# Mutating an antibody Fv against a sigma-70 family RNA polymerase sigma factor

Target, a sigma-70 family RNA polymerase sigma factor from Chloroflexota: MLESIETKIRSEAEFLRQLKNQDEQAWSILTTEYGTKIYNYLRHRLPSPQDIEDVLSETLLAAVRSIPTFDGNVTLTTFLFSLANRKIADFWRRQQTTSELPETLMDASLSSDSMEFQEILQKLRPNHLQVLLMRYHVGLGVDEIAKVLGVSYKSTESLLSRARLELRKALDNARVRDV

Starting Fv, with heavy (HC) and light (LC) chains each numbered sequentially: VH: QVQLVQSGAEVKKPGSSVKVSCKASGGKFSKLIISWVRQAPGQGLEWMGWIIPFLDYINYAQKFQGRVIITADESSNTAYMELNSLKSEDTAVYYCAKHNNKNFLDWPGFGSAEIDIWGQGTMVTVSS VL: DIVLTQTPLSLPVSLGDQASISCRSSQSLLQSNGKTYLHWYLQKPGQSPKLLIYKTSNRASGVPDRFSGSGSGTDFTLKISRVEAEDLGVYFCSQISLYNIVTFGAGTKLELK

In silico complex, binder last:
């Protein structure tokens, strides 16, 4: 148990060192393995496949620029998801200044196997959806989420509790719709 | 692989209540979605409701609304179904069953997460 | 509410026969993604139901090739190419409503003549 934890810490420290030294295999691993995890997170936060790819690219580009000065005070996963969350926030900020055009019309076919659930998730407050995805989809612990968000453990627990309550209410509302 | 083990058979009088347990092993209980389904002797399958334990979210079939209470205890990896005000027509085998959800967001209520693993069933006999 | 109607309710067969069981839905199960989600269960005497076919045509793990499922919209069929003794029992079709309701057909009893 203790040896496994220490081995992971040393392995991640070495991986970070390789990334800082522009090691080609290390960057390939980051873009494939970590990129896949980030992609799966983004697909539940963004409206279209193109938006997912754009924000993923922006996140990975931010990682290229930030890793040389990253001091390793949090895990690489926590660091990368902090970047992704900032890029998601940037995306939605840009959407407020852009008119809704044919993309909304092109989404009229509404995928039914995930559409109703996707619509439920989109009705949640963004910070509630974010914390639910980090906790239950990505699998981060409460302490890790607290670090990503820059808040206390207790504040994170409270946010999760409120997020679960909002999700329950949203599910109840969807269930009562015209059966 | 997940296994669901239910409590033993029960004999009850009309007007009483029964509480059937369903213990899960071999998986993460918080990620399971559990349905309760009953089958009267010689009859078909009748869905009673489901629970999503980490959310404590329950959806009851309308026929059972107000008589059934579905709960879960994450510390013991156990789901429960309590049926109140028992009548002779409640005599049935009661099953718990899990949905085949791939992850937390693969929700069964939108057609994509079939019931795949069933408990052994619990016979509840209501006789006067 | 979606109602699933199975026919026949009883299907007497000889071993080696081909068997065909129908399930009709009161509403289309066709999703906007072009897929349909209907499932089949087999309950052998004295046992719990077991998943046989999921999402219209996919065999569950360990299910022999003699079982096939097909259909779209409102009409679905389960076929057994050559019935064996272990196939006897009650077959149920099932769907999960877009409104979070699980529905079962009444069942088709496959039994020896």
């Amino acid at each position: 148990m203790l040896e496994s934890i220490e081995t992971k810490i040393r392995s991640e420290a070495e991986f970070l060192r390789q990334l800082k030294n522009q090691d080609e295999q290390a960057w390939s691993i980051l873009t494939t393995e970590y990129g896949t995890k980030i992609y799966n997170y983004l697909r539940h936060r963004l409206p279209s496949p193109q938006d997912i790819e754009d924000v993923l690219s922006e996140t990975l580009l931010a990682a290229v620029r930030s890793i040389p000065t990253f001091d390793g005070n949090v895990t690489l996963t926590t660091f990368l998801f902090s970047l992704a969350n900032r890029k998601i926030a940037d995306f939605w900020r840009r959407q407020q200044t852009t008119s809704e055009l044919p993309e909304t019309l092109m989404d009229a076919s509404l995928s039914s196997d995930s559409m109703e659930f996707q619509e439920i998730l989109q009705k949640l407050r963004p910070n509630h959806l974010q914390v639910l995805l980090m906790r239950y989809h990505v699998g981060l612990g409460v302490d890790e989420i607290a670090k990503v968000l820059g808040v206390s453990y207790k504040s994170t627990e409270s946010l999760l509790s409120r997020a679960r309550l909002e999700l329950r209410k949203a599910l109840d509302n969807a269930r009562v719709r015209d059966v | 692989q997940v296994q669901l083990v239910q409590s033993g058979a029960e004999v009850k009088k009309p007007g009483s209540s029964v509480k059937v347990s369903c213990k899960a092993s071999g998986g993460k209980f918080s990620k399971l979605i559990i349905s309760w389904v009953r089958q009267a002797p010689g009859q078909g399958l009748e869905w009673m409701g489901w629970i999503i334990p980490f959310l404590d979210y329950i959806n009851y079939a309308q026929k059972f609304q107000g008589r059934v209470i579905i709960t879960a205890d994450e510390s013991s990896n156990t789901a429960y179904m309590e049926l109140n005000s028992l009548k002779s027509e409640d005599t049935a085998v009661y099953y718990c069953a899990k949905h085949n959800n791939k992850n937390f967001l693969d929700w069964p209520g939108f057609g994509s997460a079939e019931i795949d693993i069933w408990g052994q069933g619990t016979m509840v006999t209501v006789s006067s | 509410d979606i109602v699933l109607t199975q026919t026949p309710l009883s299907l007497p067969v000889s071993l080696g026969d081909q068997a065909s069981i129908s399930c009709r839905s009161s509403q289309s199960l066709l999703q906007s993604n072009g897929k349909t989600y209907l499932h089949w269960y087999l309950q052998k005497p004295g046992q719990s139901p077991k998943l046989l076919i999921y999402k219209t045509s996919n065999r569950a793990s360990g299910v022999p090739d003699r079982f096939s499922g097909s259909g779209s919209g409102t009409d679905f069929t389960l076929k057994i190419s050559r019935v064996e003794a272990e196939d006897l029992g009650v077959y149920f079709c099932s769907q999960i409503s877009l409104y979070n309701i699980v529905t079962f057909g009444a069942g088709t009893k496959l039994e020896l003549k």

Every effect comes from comparing predicted complexes, so structures and outcomes alike are computed rather than measured.

## Round 1: HC K28N/I58T and LC N100L/I101R

HC Lys28 (CDR-H1), HC Ile58 (CDR-H2) and LC Ile101 (CDR-L3) make no stable target contacts, while LC Asn100 grazes target Arg175. The change is predicted to help binding greatly, and all four mutations carry forward.

The pose shifts. The HC Thr58 backbone hydrogen-bonds to Arg177 in the target's C-terminal tail, HC Trp50 and Tyr57 pack against target Val176, and HC Tyr57 also reaches Arg177. The other three new residues make no lasting contact. A better grip on the tail may explain the gain, but no single mutation can be credited.

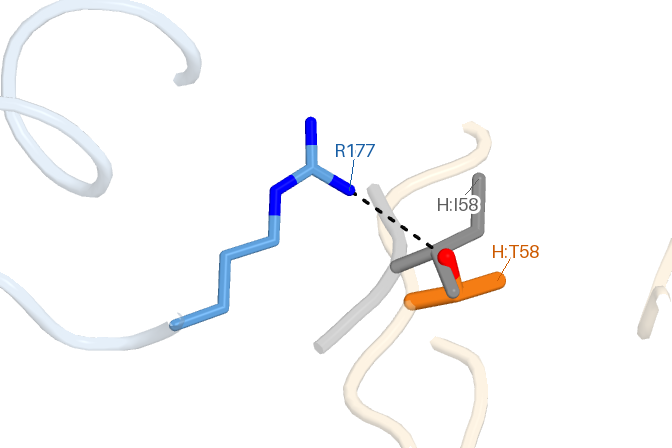
HC I58T with target Arg177, showing the old side chain in gray, the new one in orange and the target in blue. Here and below, any dashes link polar atoms that lie close in one sampled model; the text follows the consensus of the predictions, so the two can differ.

## Round 2: HC D106Y and LC N33I

HC Asp106 (CDR-H3) lightly touches target His44, Ser114 and His137, and LC Asn33 (CDR-L1) brushes target Ser112 and Asp113. With these mutations, the binder likely ranks below the best design so far, so they are dropped.

HC Tyr106 packs and hydrogen-bonds with target Asn40, while LC Ile33 only skims target Glu116. LC Lys35 loses its salt bridge to target Asp113, and HC Tyr57 leaves target Val176. These losses probably outweigh the new bond.

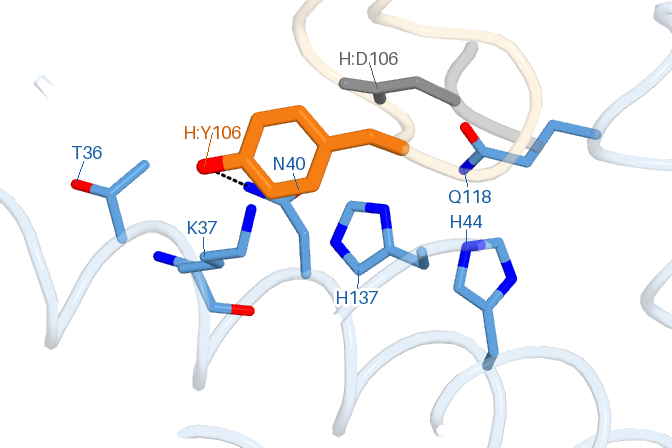
HC D106Y with target Thr36, Lys37, Asn40, His44, Gln118 and His137.

## Round 3: HC G109N

HC Gly109 (CDR-H3) makes only glancing contact with Asp113 in a target loop. The variant looks like neither a better nor a worse predicted binder than the best design so far, and is set aside.

HC Asn109 packs and hydrogen-bonds with target Asp113 and Glu116. However, HC Phe104 loses its packing on target Leu167, as does LC Lys35 on target Asp113, so gains and losses may cancel.

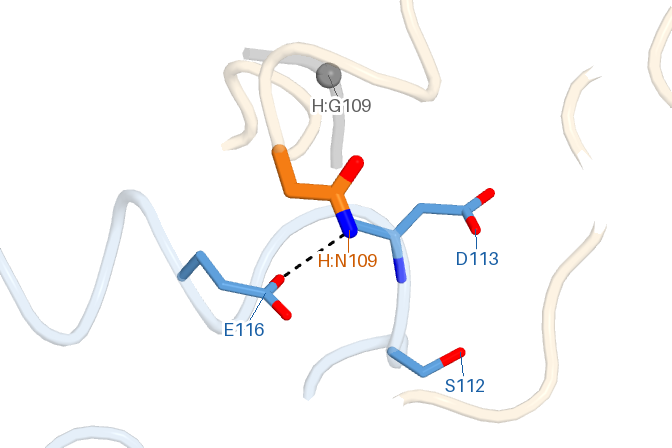
HC G109N with target Ser112, Asp113 and Glu116, the old binder laid onto the new pose.

## Round 4: HC F54L/L55I and LC Y37I/Y99M

In CDR-H2, HC Phe54 rests on target Tyr136 and Arg164, and HC Leu55 on target Arg164, Leu167 and Arg168. LC Tyr37 (CDR-L1) hydrogen-bonds to target Asp113, and LC Tyr99 (CDR-L3) lies against target Arg175 and Val176. The mutated binder is predicted to hold the target far less firmly and is discarded.

No reliable pose emerges. Removing three aromatic rings and moving the branch point at HC 55 may disturb too many contacts at once.

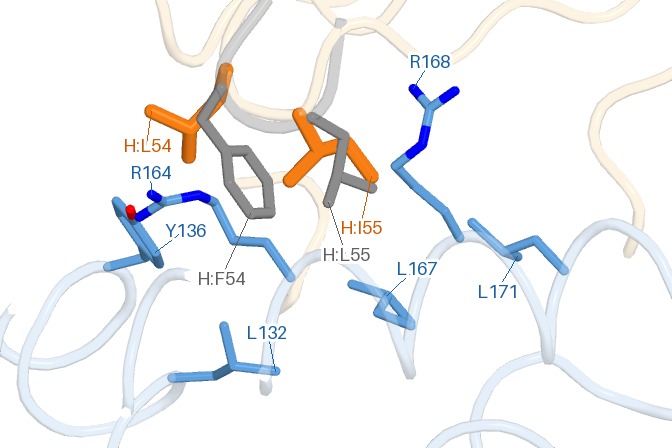
HC F54L/L55I with target Leu132, Tyr136, Arg164, Leu167, Arg168 and Leu171.

## Round 5: HC L55Y/F104L and LC Y37V/Y99W

HC Phe104 (CDR-H3) packs against target Phe117 and Leu167. HC Leu55 sits on the target's Arg164–Arg168 helix, LC Tyr37 bonds to target Asp113, and LC Tyr99 meets the tail. The change is expected to hurt binding severely and is not kept.

The binder cannot be placed with confidence. Larger rings may crowd the helix and tail, while valine cannot replace the tyrosine's hydrogen bond. The individual effects remain unresolved.

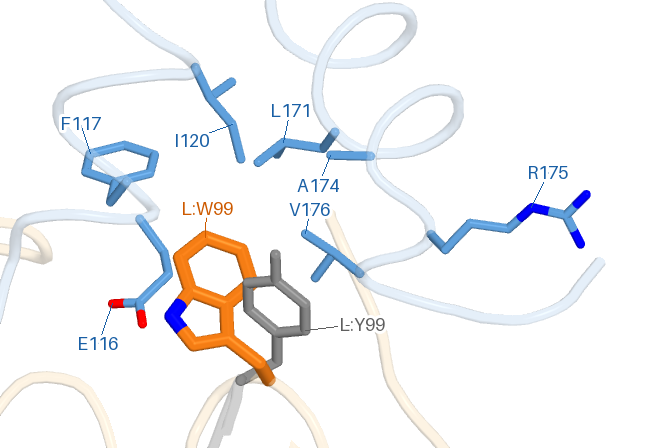
LC Y99W with target Glu116, Phe117, Ile120, Leu171, Ala174, Arg175 and Val176, the variant laid onto the earlier pose.

## Round 6: HC L105Y/S112L

In CDR-H3, HC Leu105 packs among target Leu121, Leu133 and His137, with a backbone hydrogen bond to target His44. HC Ser112 lies against target Asp113. With this pair, the binder likely ranks below the best design so far, which stays unchanged.

HC Tyr105 only grazes target His44 and His137, and HC Leu112 packs on target Glu116. The pose moves, gaining hydrogen bonds to target Arg175 but losing packing on target Val176 and Arg164. The tyrosine hydroxyl may suit the leucine-lined patch poorly, though either mutation could be responsible.

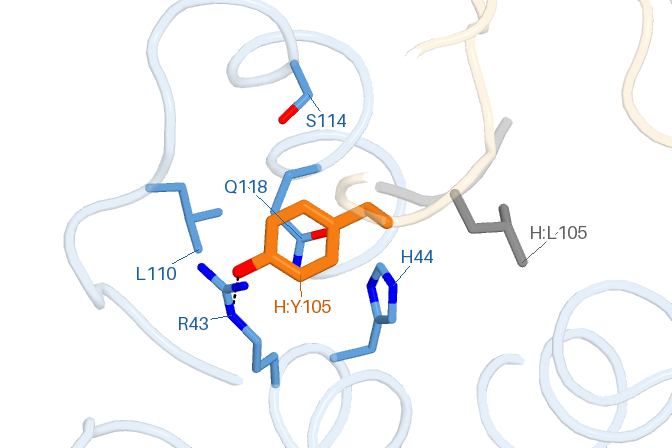
HC L105Y with target Arg43, His44, Leu110, Ser114 and Gln118, the old binder laid onto the new pose.

## Round 7: HC L55F/G109R

HC Leu55 nestles against target Arg164, Leu167 and Arg168, while HC Gly109 skims target Asp113. The variant looks like a far worse predicted binder than the best design so far and is dropped.

The pose is too uncertain to yield contacts. Isoleucine, tyrosine and phenylalanine at HC 55 have all accompanied this result, suggesting that leucine's shape matters, although none was tested alone.

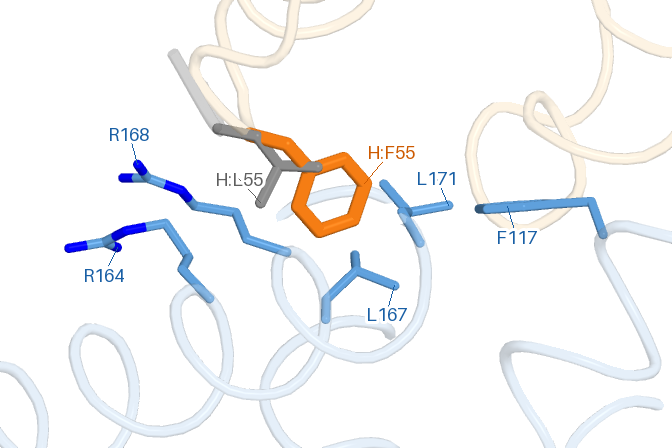
HC L55F with target Phe117, Arg164, Leu167, Arg168 and Leu171, the variant laid onto the earlier pose.

## Round 8: HC K31V/G109N

HC Lys31 (CDR-H1) brushes target Tyr136 and His137, and HC Gly109 lightly touches target Asp113. The mutated binder is predicted to hold the target more firmly, and both mutations carry forward.

HC Val31 packs on target Tyr136 and HC Asn109 on target Glu116, although LC Lys35 loses its salt bridge to target Asp113. Since G109N alone is neutral, the gain probably comes from K31V or the pairing. A compact nonpolar side chain plausibly suits the tyrosine ring better than flexible, charged lysine.

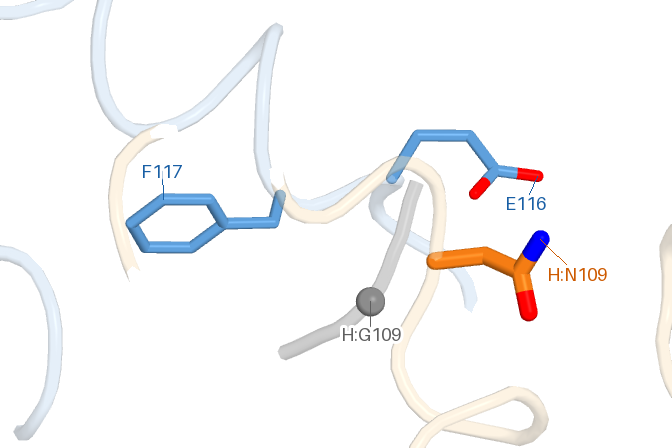
HC G109N with target Glu116 and Phe117, the old binder laid onto the new pose.

## Round 9: HC Y57T

HC Tyr57 (CDR-H2) spans target Arg168, Leu171, Asp172, Val176 and Arg177, hydrogen-bonding to Asp172's side chain and backbone. The change is predicted to hurt binding badly, so tyrosine stays.

HC Thr57 makes only faint contact with target Arg168, Asp172 and Arg175. HC Trp50, Thr58 and Asn59 also lose contacts with the tail. Threonine has a hydroxyl but is probably too short to bond to target Asp172 or cover the helix.

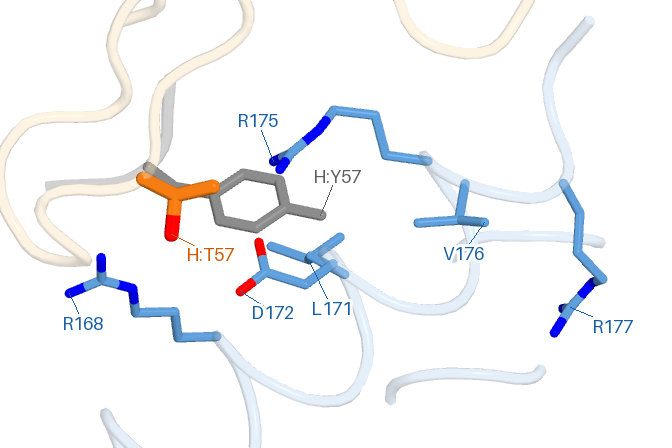
HC Y57T with target Arg168, Leu171, Asp172, Arg175, Val176 and Arg177.

## Round 10: HC F54L/D56V/F104Y and LC S32T

HC Phe54 covers target Tyr136, Arg164 and Leu167, and HC Phe104 meets target Phe117 and Leu171. HC Asp56 has no stable contact, and LC Ser32 (CDR-L1) grazes target Ser114. With these mutations, the binder likely ranks far below the best design so far, and none is kept.

No dependable pose is found. Shrinking HC Phe54 or adding a hydroxyl among nonpolar residues at HC 104 could be costly, but the causes cannot be separated.

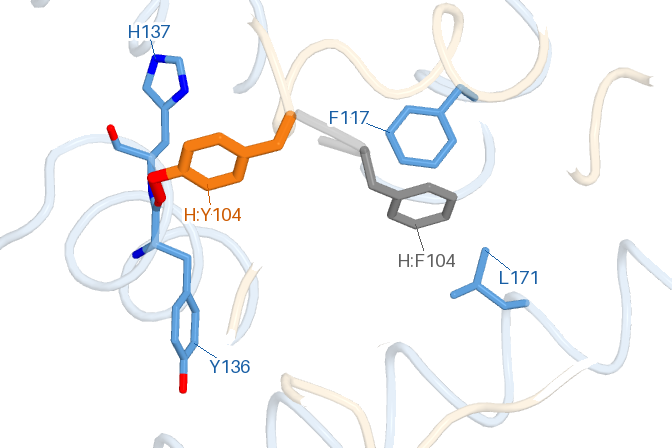
HC F104Y with target Phe117, Tyr136, His137 and Leu171.

## Round 11: HC W107L

HC Trp107 (CDR-H3) packs on target Phe117, and its backbone hydrogen-bonds to target Gln118. The variant looks like a better predicted binder than the best design so far and takes its place.

HC Leu107 keeps both contacts. HC Phe110 gains packing on target Leu171, while HC Asn59 loses target Arg177. The smaller side chain may let CDR-H3 settle more closely.

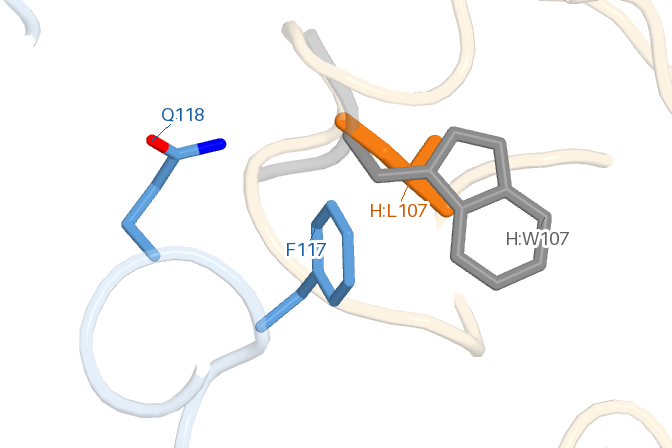
HC W107L with target Phe117 and Gln118.

## Round 12: HC V31A/L107F

HC Val31 rests on target Tyr136, while HC Leu107 contacts target Phe117 and Gln118. The mutated binder is predicted to hold the target less firmly and is dropped.

HC Ala31 hardly reaches Tyr136. HC Phe107 keeps the leucine's contacts, and HC Leu105 gains target Leu133. Lost packing at HC 31 is the visible cost, though restoring a ring at HC 107 may contribute.

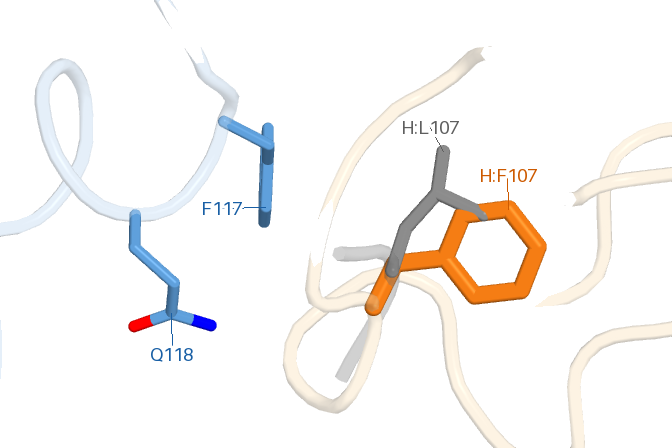
HC L107F with target Phe117 and Gln118.

## Round 13: HC L105F and LC Y99M

HC Leu105 packs on target Leu121, Tyr136 and His137, with a backbone bond to target Gln118. LC Tyr99 bonds to the backbone of target Asp113 and lies against target Arg175 and Val176. The change is predicted to be neutral for binding and is not adopted.

HC Phe105 keeps the Gln118 bond and packs among target Leu121, Leu132, Leu133, Tyr136 and Leu167. LC Met99 loses the hydrogen bond but contacts target Ala174, Arg175 and Asp178. The patch around HC 105 seems to accept a nonpolar ring, although the two mutations may offset each other.

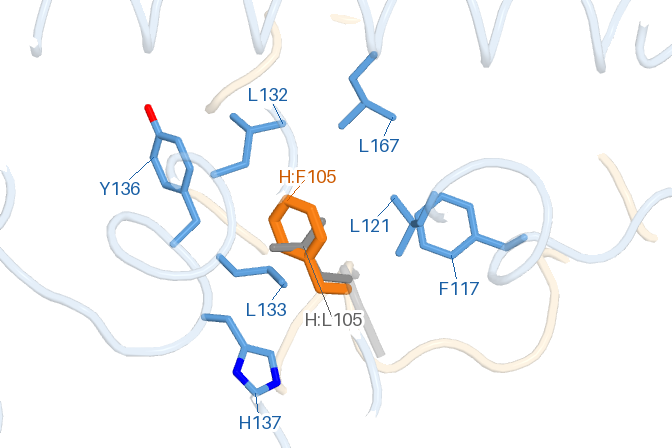
HC L105F with target Phe117, Leu121, Leu132, Leu133, Tyr136, His137 and Leu167.

## Round 14: HC Y57Q and LC S32N

HC Tyr57 packs on target Arg168, Leu171 and Asp172 and hydrogen-bonds to Asp172, while LC Ser32 brushes target Ser114. With this pair, the binder likely ranks alongside the best design so far, which is retained.

HC Gln57 still packs on Arg168 and Leu171 and bonds to the Asp172 side chain. LC Asn32 makes no lasting contact. Set against the threonine result, this suggests that reach and a hydrogen-bond donor matter more than aromaticity.

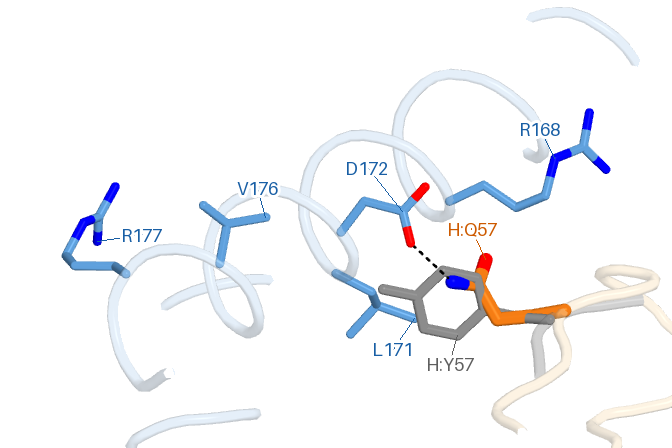
HC Y57Q with target Arg168, Leu171, Asp172, Val176 and Arg177.

## The final design

The overall best comes from round 11 and carries HC K28N/K31V/I58T/W107L/G109N and LC N100L/I101R. It is predicted to bind far better than the starting Fv, with a confidently modelled interface.

Final sequence: VH: QVQLVQSGAEVKKPGSSVKVSCKASGGNFSVLIISWVRQAPGQGLEWMGWIIPFLDYTNYAQKFQGRVIITADESSNTAYMELNSLKSEDTAVYYCAKHNNKNFLDLPNFGSAEIDIWGQGTMVTVSS VL: DIVLTQTPLSLPVSLGDQASISCRSSQSLLQSNGKTYLHWYLQKPGQSPKLLIYKTSNRASGVPDRFSGSGSGTDFTLKISRVEAEDLGVYFCSQISLYLRVTFGAGTKLELK

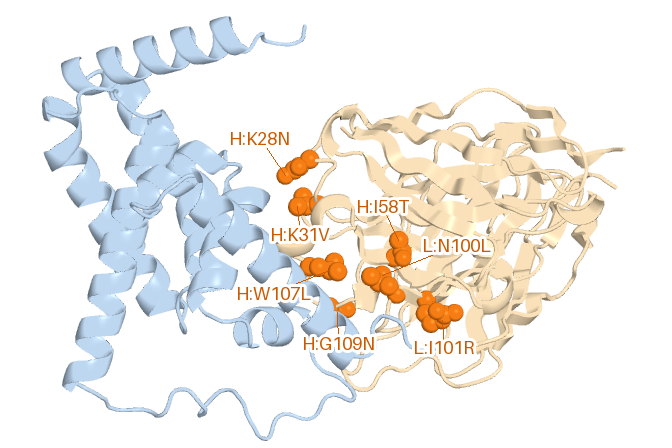
The final complex, with the target in pale blue, the binder in pale orange and side chains that differ from the start as orange spheres.

## What this target wants from a binder

The predictions favor a largely nonpolar heavy-chain surface against the target's helices. HC Phe54 and Leu55 cover target Arg164 and Leu167, while HC Phe104 and Phe110 meet target Phe117 and Leu171. Valine at HC 31 suits target Tyr136, leucine or phenylalanine at HC 105 fits beside target Leu121, and leucine is preferred to tryptophan at HC 107.

Polar contacts complete the interface. HC 57 favors a long hydrogen-bond donor, tyrosine or glutamine, that reaches target Asp172. HC Asp106 bonds to target His44 and His137, and LC Tyr99 links target Asp113 to the tail.

The clearest thing to avoid is shortening HC 57 to threonine. Combined mutations also argue, less conclusively, against replacing HC Phe54, Leu55, Phe104 or LC Tyr37, placing tyrosine at HC 105 or 106, and trimming HC 31 to alanine. New hydrogen bonds alone do not assure a predicted gain when packing is lost elsewhere.